The target was an SCP domain-containing protein from Ostreidae.

Target sequence: MNTNLCPFPVLFFLQVLTLCSGNYVQEHNAIRSMVDPPAANMKKLMYSRELESIAQQHASGCSFNHNDHRSRQSHVFSSVGENIFYGRKGDNITDAIEYWREQGDYYNIRTNECQLFKFCEYYTQVTWADSNYVGCGKSDCGENSFIVCNYASSITLNQRPYIPSRL

Starting minibinder sequence: MRSRVADAPDENGQNFYQRMRRLADALRDSPSPARREIARYLERELDEIDALDAEGPSSVDDLQQRAQGAYSYAHFQLDQL

A model of the two together, with the target as the first chain:
Amino acid sequence: MNTNLCPFPVLFFLQVLTLCSGNYVQEHNAIRSMVDPPAANMKKLMYSRELESIAQQHASGCSFNHNDHRSRQSHVFSSVGENIFYGRKGDNITDAIEYWREQGDYYNIRTNECQLFKFCEYYTQVTWADSNYVGCGKSDCGENSFIVCNYASSITLNQRPYIPSRL
Amino acid sequence: MRSRVADAPDENGQNFYQRMRRLADALRDSPSPARREIARYLERELDEIDALDAEGPSSVDDLQQRAQGAYSYAHFQLDQL
Repeated sequence: MNTNLCPFPVLFFLQVLTLCSGNYVQEHNAIRSMVDPPAANMKKLMYSRELESIAQQHASGCSFNHNDHRSRQSHVFSSVGENIFYGRKGDNITDAIEYWREQGDYYNIRTNECQLFKFCEYYTQVTWADSNYVGCGKSDCGENSFIVCNYASSITLNQRPYIPSRL
Repeated sequence: MRSRVADAPDENGQNFYQRMRRLADALRDSPSPARREIARYLERELDEIDALDAEGPSSVDDLQQRAQGAYSYAHFQLDQL
């Protein structure tokens, strides 16, 4: 498990101590639990060391592009999805996840359509109900950061990411 | 030669090869030089995908993943403008 120190401040008034390791699995699951409309079938993502290793190795290459070999690199999973983020120096995995979540603003689950000329597939991967595992990595690449998350399983084109419980 | 990736199902507009082509067409004559450069990038990537498709060893799924990567990169570049 890739454990980072928690970036979130303790609430001043309540002095709540958040024992947070910068857990990107928890950040994904928070988004997945709060999708609107609510999901009937959303699985909780679990950490995968193999997917984290694949993601970190790819991030370290600083290609700023998808890993076309990611599924073949897994010994455990037959279908590996991928989200990437090309950020500025200092951006972290939390920033990447927020950027991917925001793509949902262009996505309509009723029609399963992304707005013309937009990109929504990083959002549909984050909210892909049938995914069970995630692993993420980050590298500094000069003035930029390259952040990669890999998922088991990948999205399926032309399929909704989850089954809405109420339409 | 018939493109396997272009002819893959496009229900709900999710074929990335076709989305790349539509985006490139929309940007090609933009008054913005930066947007025209993104169109040229997409056109080069479409040409590369066509060449790989014609060679034969790449699967349609691999070609779609490459198209998704190019399309997502183009959007990242547009977001920087």

All structures and effects on binding described here were predicted by computation rather than measured.

The first design combined the binder mutations F16R and F76L, and predicted binding deteriorated sharply. The binder's F16, in helix 1, had rested against target residues F119, E121 and L157, while F76, in helix 3, had met the target's Y86. The variant could not be placed reliably on the target. A charge in the largely nonpolar site of F16 was a plausible cause, although the loss of either ring could have contributed.

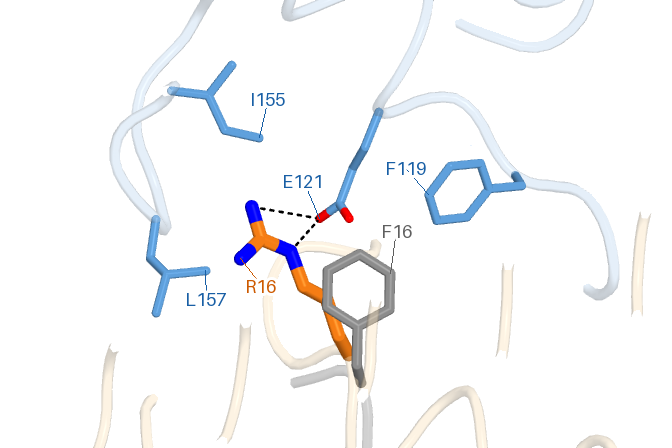
F16R is shown with the old side chain in gray, the new one in orange, and target residues F119, E121, I155 and L157 in blue. Each close-up shows one of several predicted models, with close polar atoms joined by dashes; some don't hold up in repeat predictions, and the text doesn't count them.

The sequence containing Q14G and Q68F was predicted to bind more tightly than the starting design. In helix 3, Q68 had reached only the target's F119, whereas phenylalanine also engaged H66, E121 and Y122, an aromatic-rich cluster that probably suited a ring. In the binder's loop, G14 gave up a hydrogen bond to the target's N112 but bonded to N158 through its backbone. Both mutations were carried forward.

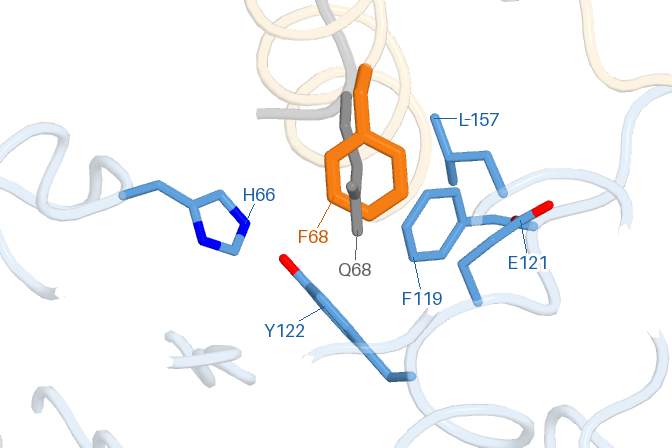
Q68F is shown among target residues H66, F119, E121, Y122 and L157.

The computed effect of adding E11S and H75K was strongly unfavorable. Loop position 11 only grazed the target's N158 with either side chain. In helix 3, K75 preserved the histidine's hydrogen bond to the backbone of target F117 and its packing against K118 and F119. The contacts did not explain the loss, though a positive charge beside the target's K118 may have been unwelcome.

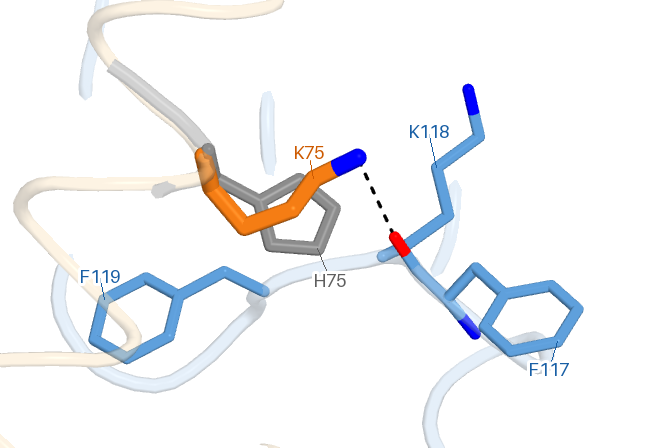
H75K is shown beside target residues F117, K118 and F119.

As a variant of the best design so far, the design with G14Y and G69K was a weaker predicted binder. Y14 lay against the target's E121, L157 and N158 but lacked the glycine's backbone hydrogen bond. K69, in helix 3, reached the target's N65 and H66 and formed a salt bridge with D68. Meanwhile, the binder's S72 lost its hydrogen bond to target Y122, suggesting that the added contacts came at the expense of a better fit.

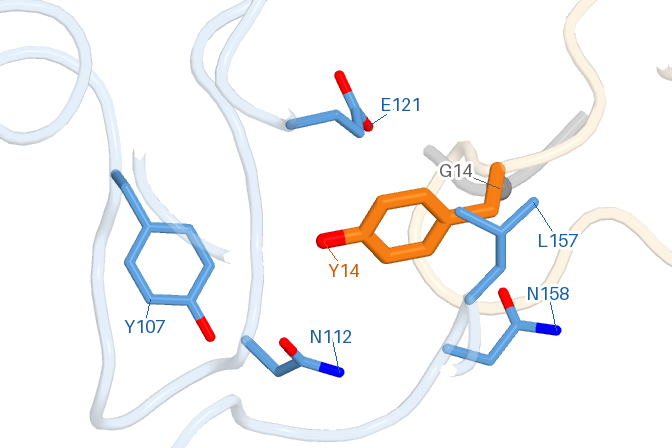
G14Y is shown with target residues Y107, N112, E121, L157 and N158.

Versus the best design so far, the N12V and Q65S variant was expected to bind about equally well. Valine loosened the loop's contact with target N112, and the binder's G14 lost its bond to target N158. In helix 3, S65 gained a hydrogen bond to the target's D68, and S72 gained packing against Y122. Gains and losses may have cancelled, and neither mutation was kept.

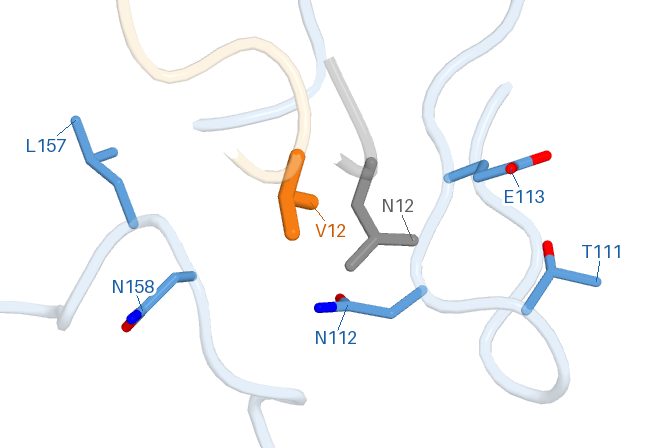
N12V is shown near target residues T111, N112, E113, L157 and N158.

In comparison to the best design so far, the binder carrying G13Y and A26V showed a loss of predicted affinity. Loop residue G13 had scarcely met the target, whereas tyrosine reached its E113 and C114. In helix 1, position 26 lay against target F117 as either alanine or valine. The contacts offered no clear cause, but glycine gives loops conformational freedom, and valine generally suits a helix less well than alanine.

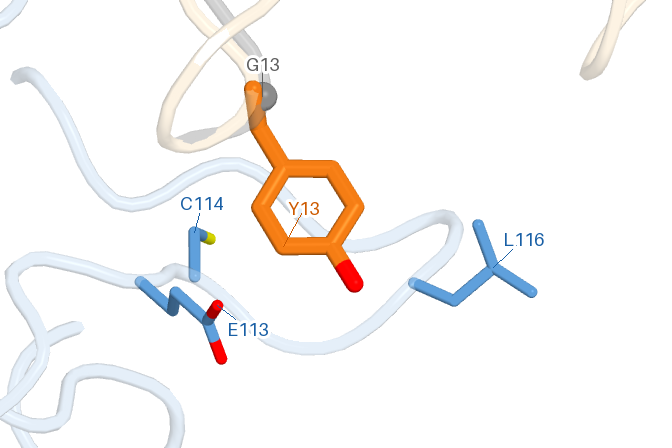
G13Y is shown with target residues E113, C114 and L116.

For E11P and Q80R, the takeaway was that modelled binding improved. Both original residues had made only glancing contact. P11 now settled against the target's N158 and may have stiffened the loop. R80, in helix 3, leaned on target Y86 and hydrogen-bonded to N144, despite the like charge of nearby R88. The binder's F76 also gained packing against the target's I84, Y99 and Y122. Both mutations were retained, with their separate contributions unresolved.

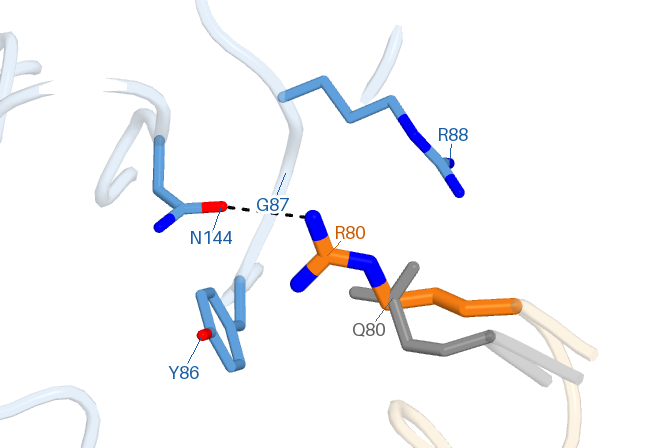
Q80R is shown with target residues Y86, G87, R88 and N144.

The sequence containing F76R and R80M bound with essentially unchanged predicted tightness. R76 lost the target's I84 and Y122 and approached the positive R88, but it still lay along F85, Y86 and Y99 and added a hydrogen bond to the Y86 backbone. M80 contacted target Y86 and R88, bonding to the latter through its own backbone. These interactions may have offset the missing ring, but the pair was not adopted.

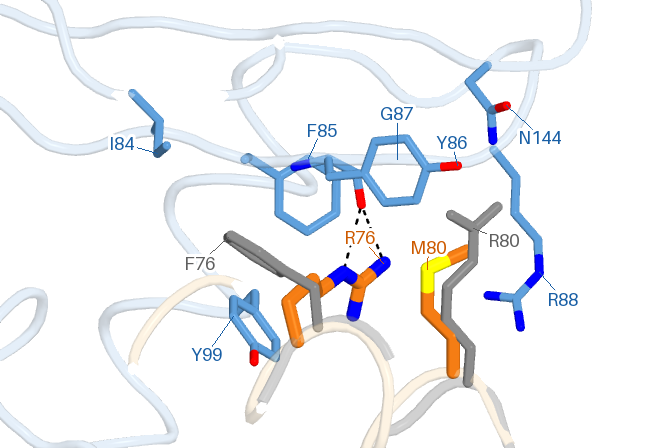
F76R and R80M are shown with target residues including F85, Y86, R88 and Y99.

At the same positions, F76M and R80E had a strongly unfavorable effect on computed binding. M76 kept most of the phenylalanine's partners, apart from target Y122, but E80 found no lasting contact. The binder's Y71 also lost its packing against target K118. Since the preceding design had tolerated replacing both residues, the difficulty here may have been a lack of compensating contacts around the target's Y86.

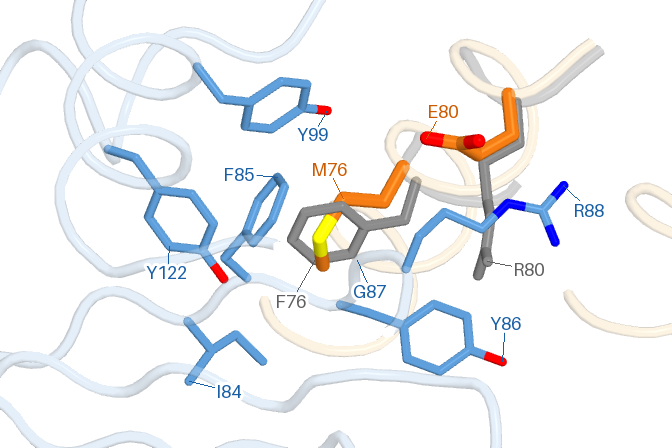
F76M and R80E are shown with target residues including I84, Y86, R88, Y99 and Y122.

As a variant of the best design so far, the design with S72E and R80Q was predicted to be a much weaker binder. E72 kept the serine's hydrogen bond to target Y122 and added another to H66, but the binder's F68 lost contact with that tyrosine. Q80 merely brushed the target's Y86. A larger, charged residue at 72 may have crowded the aromatic cluster and been costly to strip of water, although the lost arginine contacts could also have mattered.

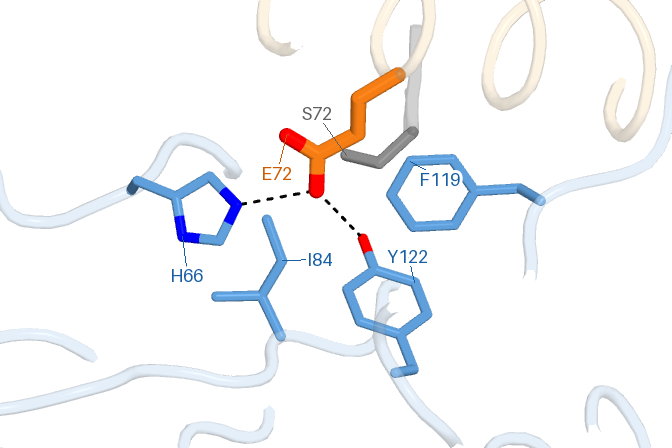
S72E is shown among target residues H66, I84, F119 and Y122.

Versus the best design so far, the F68Y and Y71D variant was expected to be by far the weaker binder. Y68 kept the same partners as phenylalanine. Y71, also in helix 3, had covered the target's K118 and F119 and hydrogen-bonded to the K118 backbone, whereas the short aspartate hardly reached F119. This made Y71D the likelier cause, though it was not tested alone.

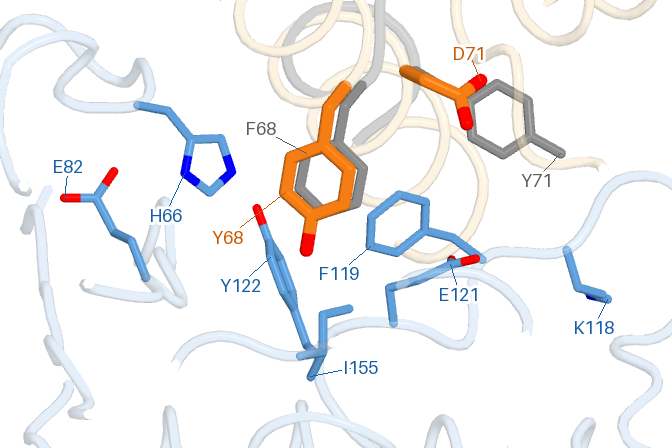
F68Y and Y71D are shown with target residues including H66, K118, F119, E121 and Y122.

Compared with the best design so far, the binder carrying G69A and Y73F showed little change in predicted affinity. Position 69 remained at the fringe of the target's N65 and H66. F73, in helix 3, met target Y86 as the tyrosine had, suggesting that the hydroxyl contributed little. Neither mutation was carried forward.

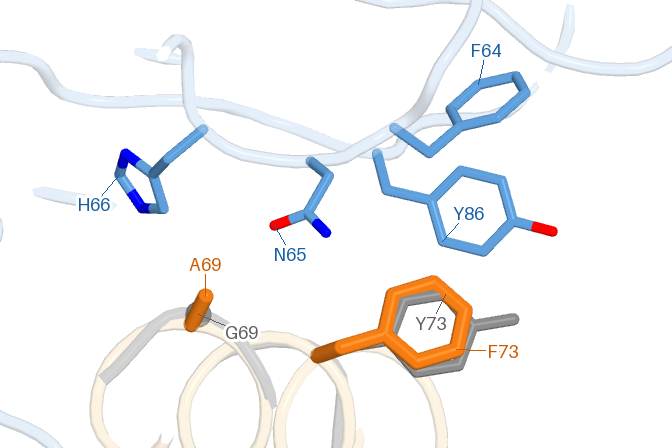
Y73F and G69A are shown with target residues F64, N65, H66 and Y86.

With F16Y and Q77W, modelled binding deteriorated severely, and no dependable arrangement of the complex emerged. The added hydroxyl may have fitted poorly where F16 had nestled among the target's F119, E121 and L157. Alternatively, the bulky tryptophan may have disturbed helix 3, where Q77 had only skimmed target Y86.

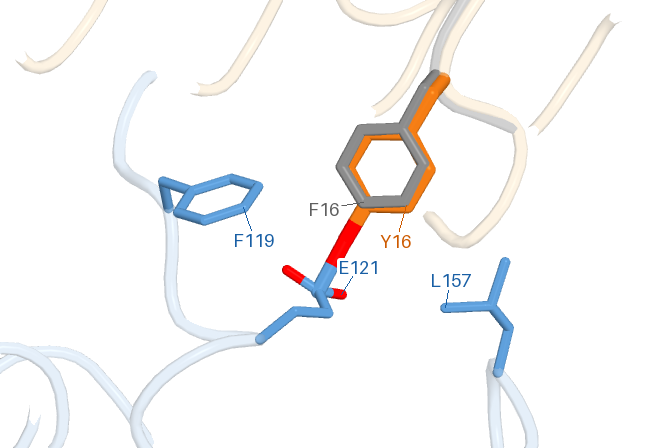
F16Y is shown beside target residues F119, E121 and L157.

The sequence containing H75V and Q77L was predicted to bind more tightly than the best design so far. V75 surrendered the hydrogen bond to the target's F117 backbone but stayed against K118 and F119, while L77 made no persistent contact. Nearby, the binder's D79 gained a salt bridge with target K118, and Y71 shifted its packing from target K118 to F117, although F76 lost target I84 and Y122. A compact, neutral residue at 75 may have let its neighbors settle more favorably. Both mutations were kept.

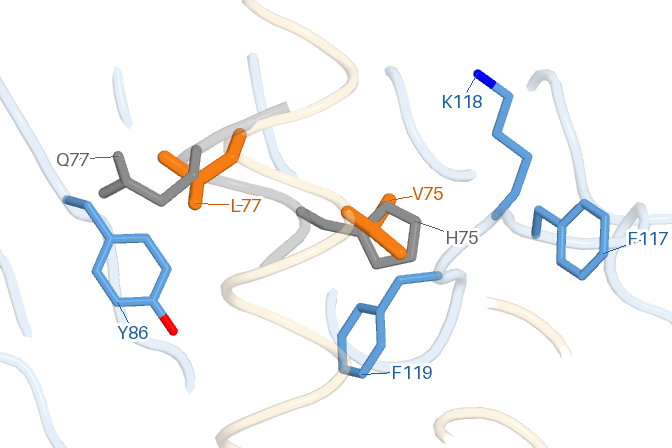
H75V and Q77L are shown with target residues Y86, F117, K118 and F119.

The predicted effect of adding L23Y and S72V was strongly unfavorable, and the binder's position on the target became uncertain. L23, in helix 1, had rested on the target's F117, where tyrosine may have been too large. Valine at 72 removed the hydroxyl available to bond with target Y122 and introduced a branched side chain beside F119. Either change could have spoiled the fit.

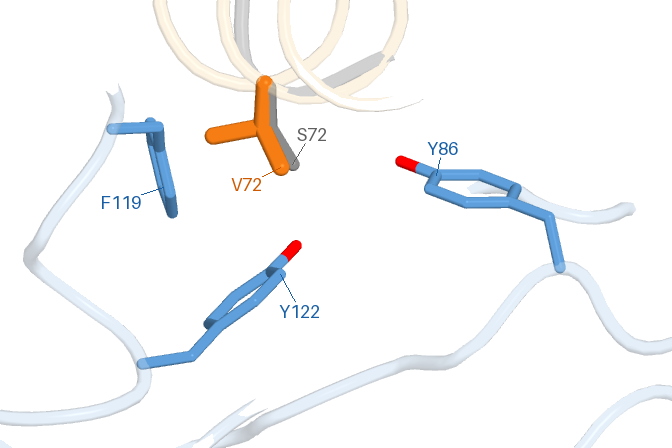
S72V is shown laid onto the earlier design's pose, with target residues Y86, F119 and Y122.

The best design overall carried E11P, Q14G, Q68F, H75V, Q77L and Q80R. It had a confidently modelled interface and was predicted to bind far better than the starting design.

Final sequence: MRSRVADAPDPNGGNFYQRMRRLADALRDSPSPARREIARYLERELDEIDALDAEGPSSVDDLQQRAFGAYSYAVFLLDRL

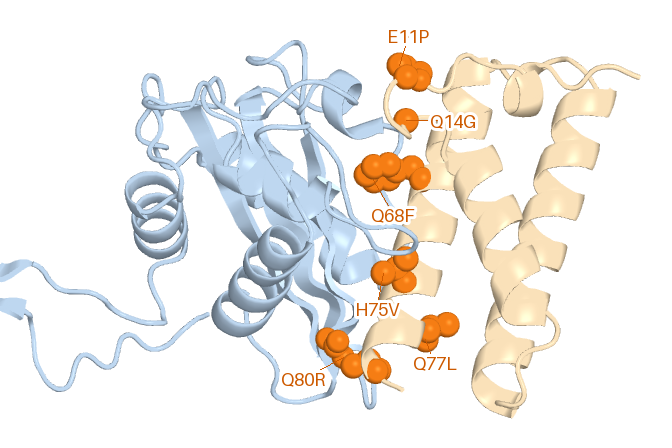
The final complex is shown with the target in pale blue, the binder in pale orange, and side chains that differ from the start as orange spheres.

Because mutations came in pairs, preferences at single positions remained inferences. The predictions favored a binder that surrounded the target's F117 to Y122 segment with nonpolar side chains: phenylalanine at 16 and 68, tyrosine at 71 and a compact valine at 75 around target F119, with L23 and A26 against target F117. Polar contacts bordered this core, linking binder R19 to target E121 and the K118 backbone, the small S72 to target Y122, and D79 to target Y99 and K118. The binder's rings at 73 and 76 covered target Y86 in a more tolerant region, while its loop residues P11 and G14 held target N158 through backbone hydrogen bonds. R80 arrived in a favorable pair but was not among the final contacts.

The predictions disfavored designs that replaced F16, Y71 or S72, enlarged the loop glycines or the helix 1 residues facing target F117, or introduced lysine at 69 or 75 or glutamate at 80. Extra contacts alone did not ensure better predicted binding, which appeared to depend more on preserving the fit around the target's aromatic residues.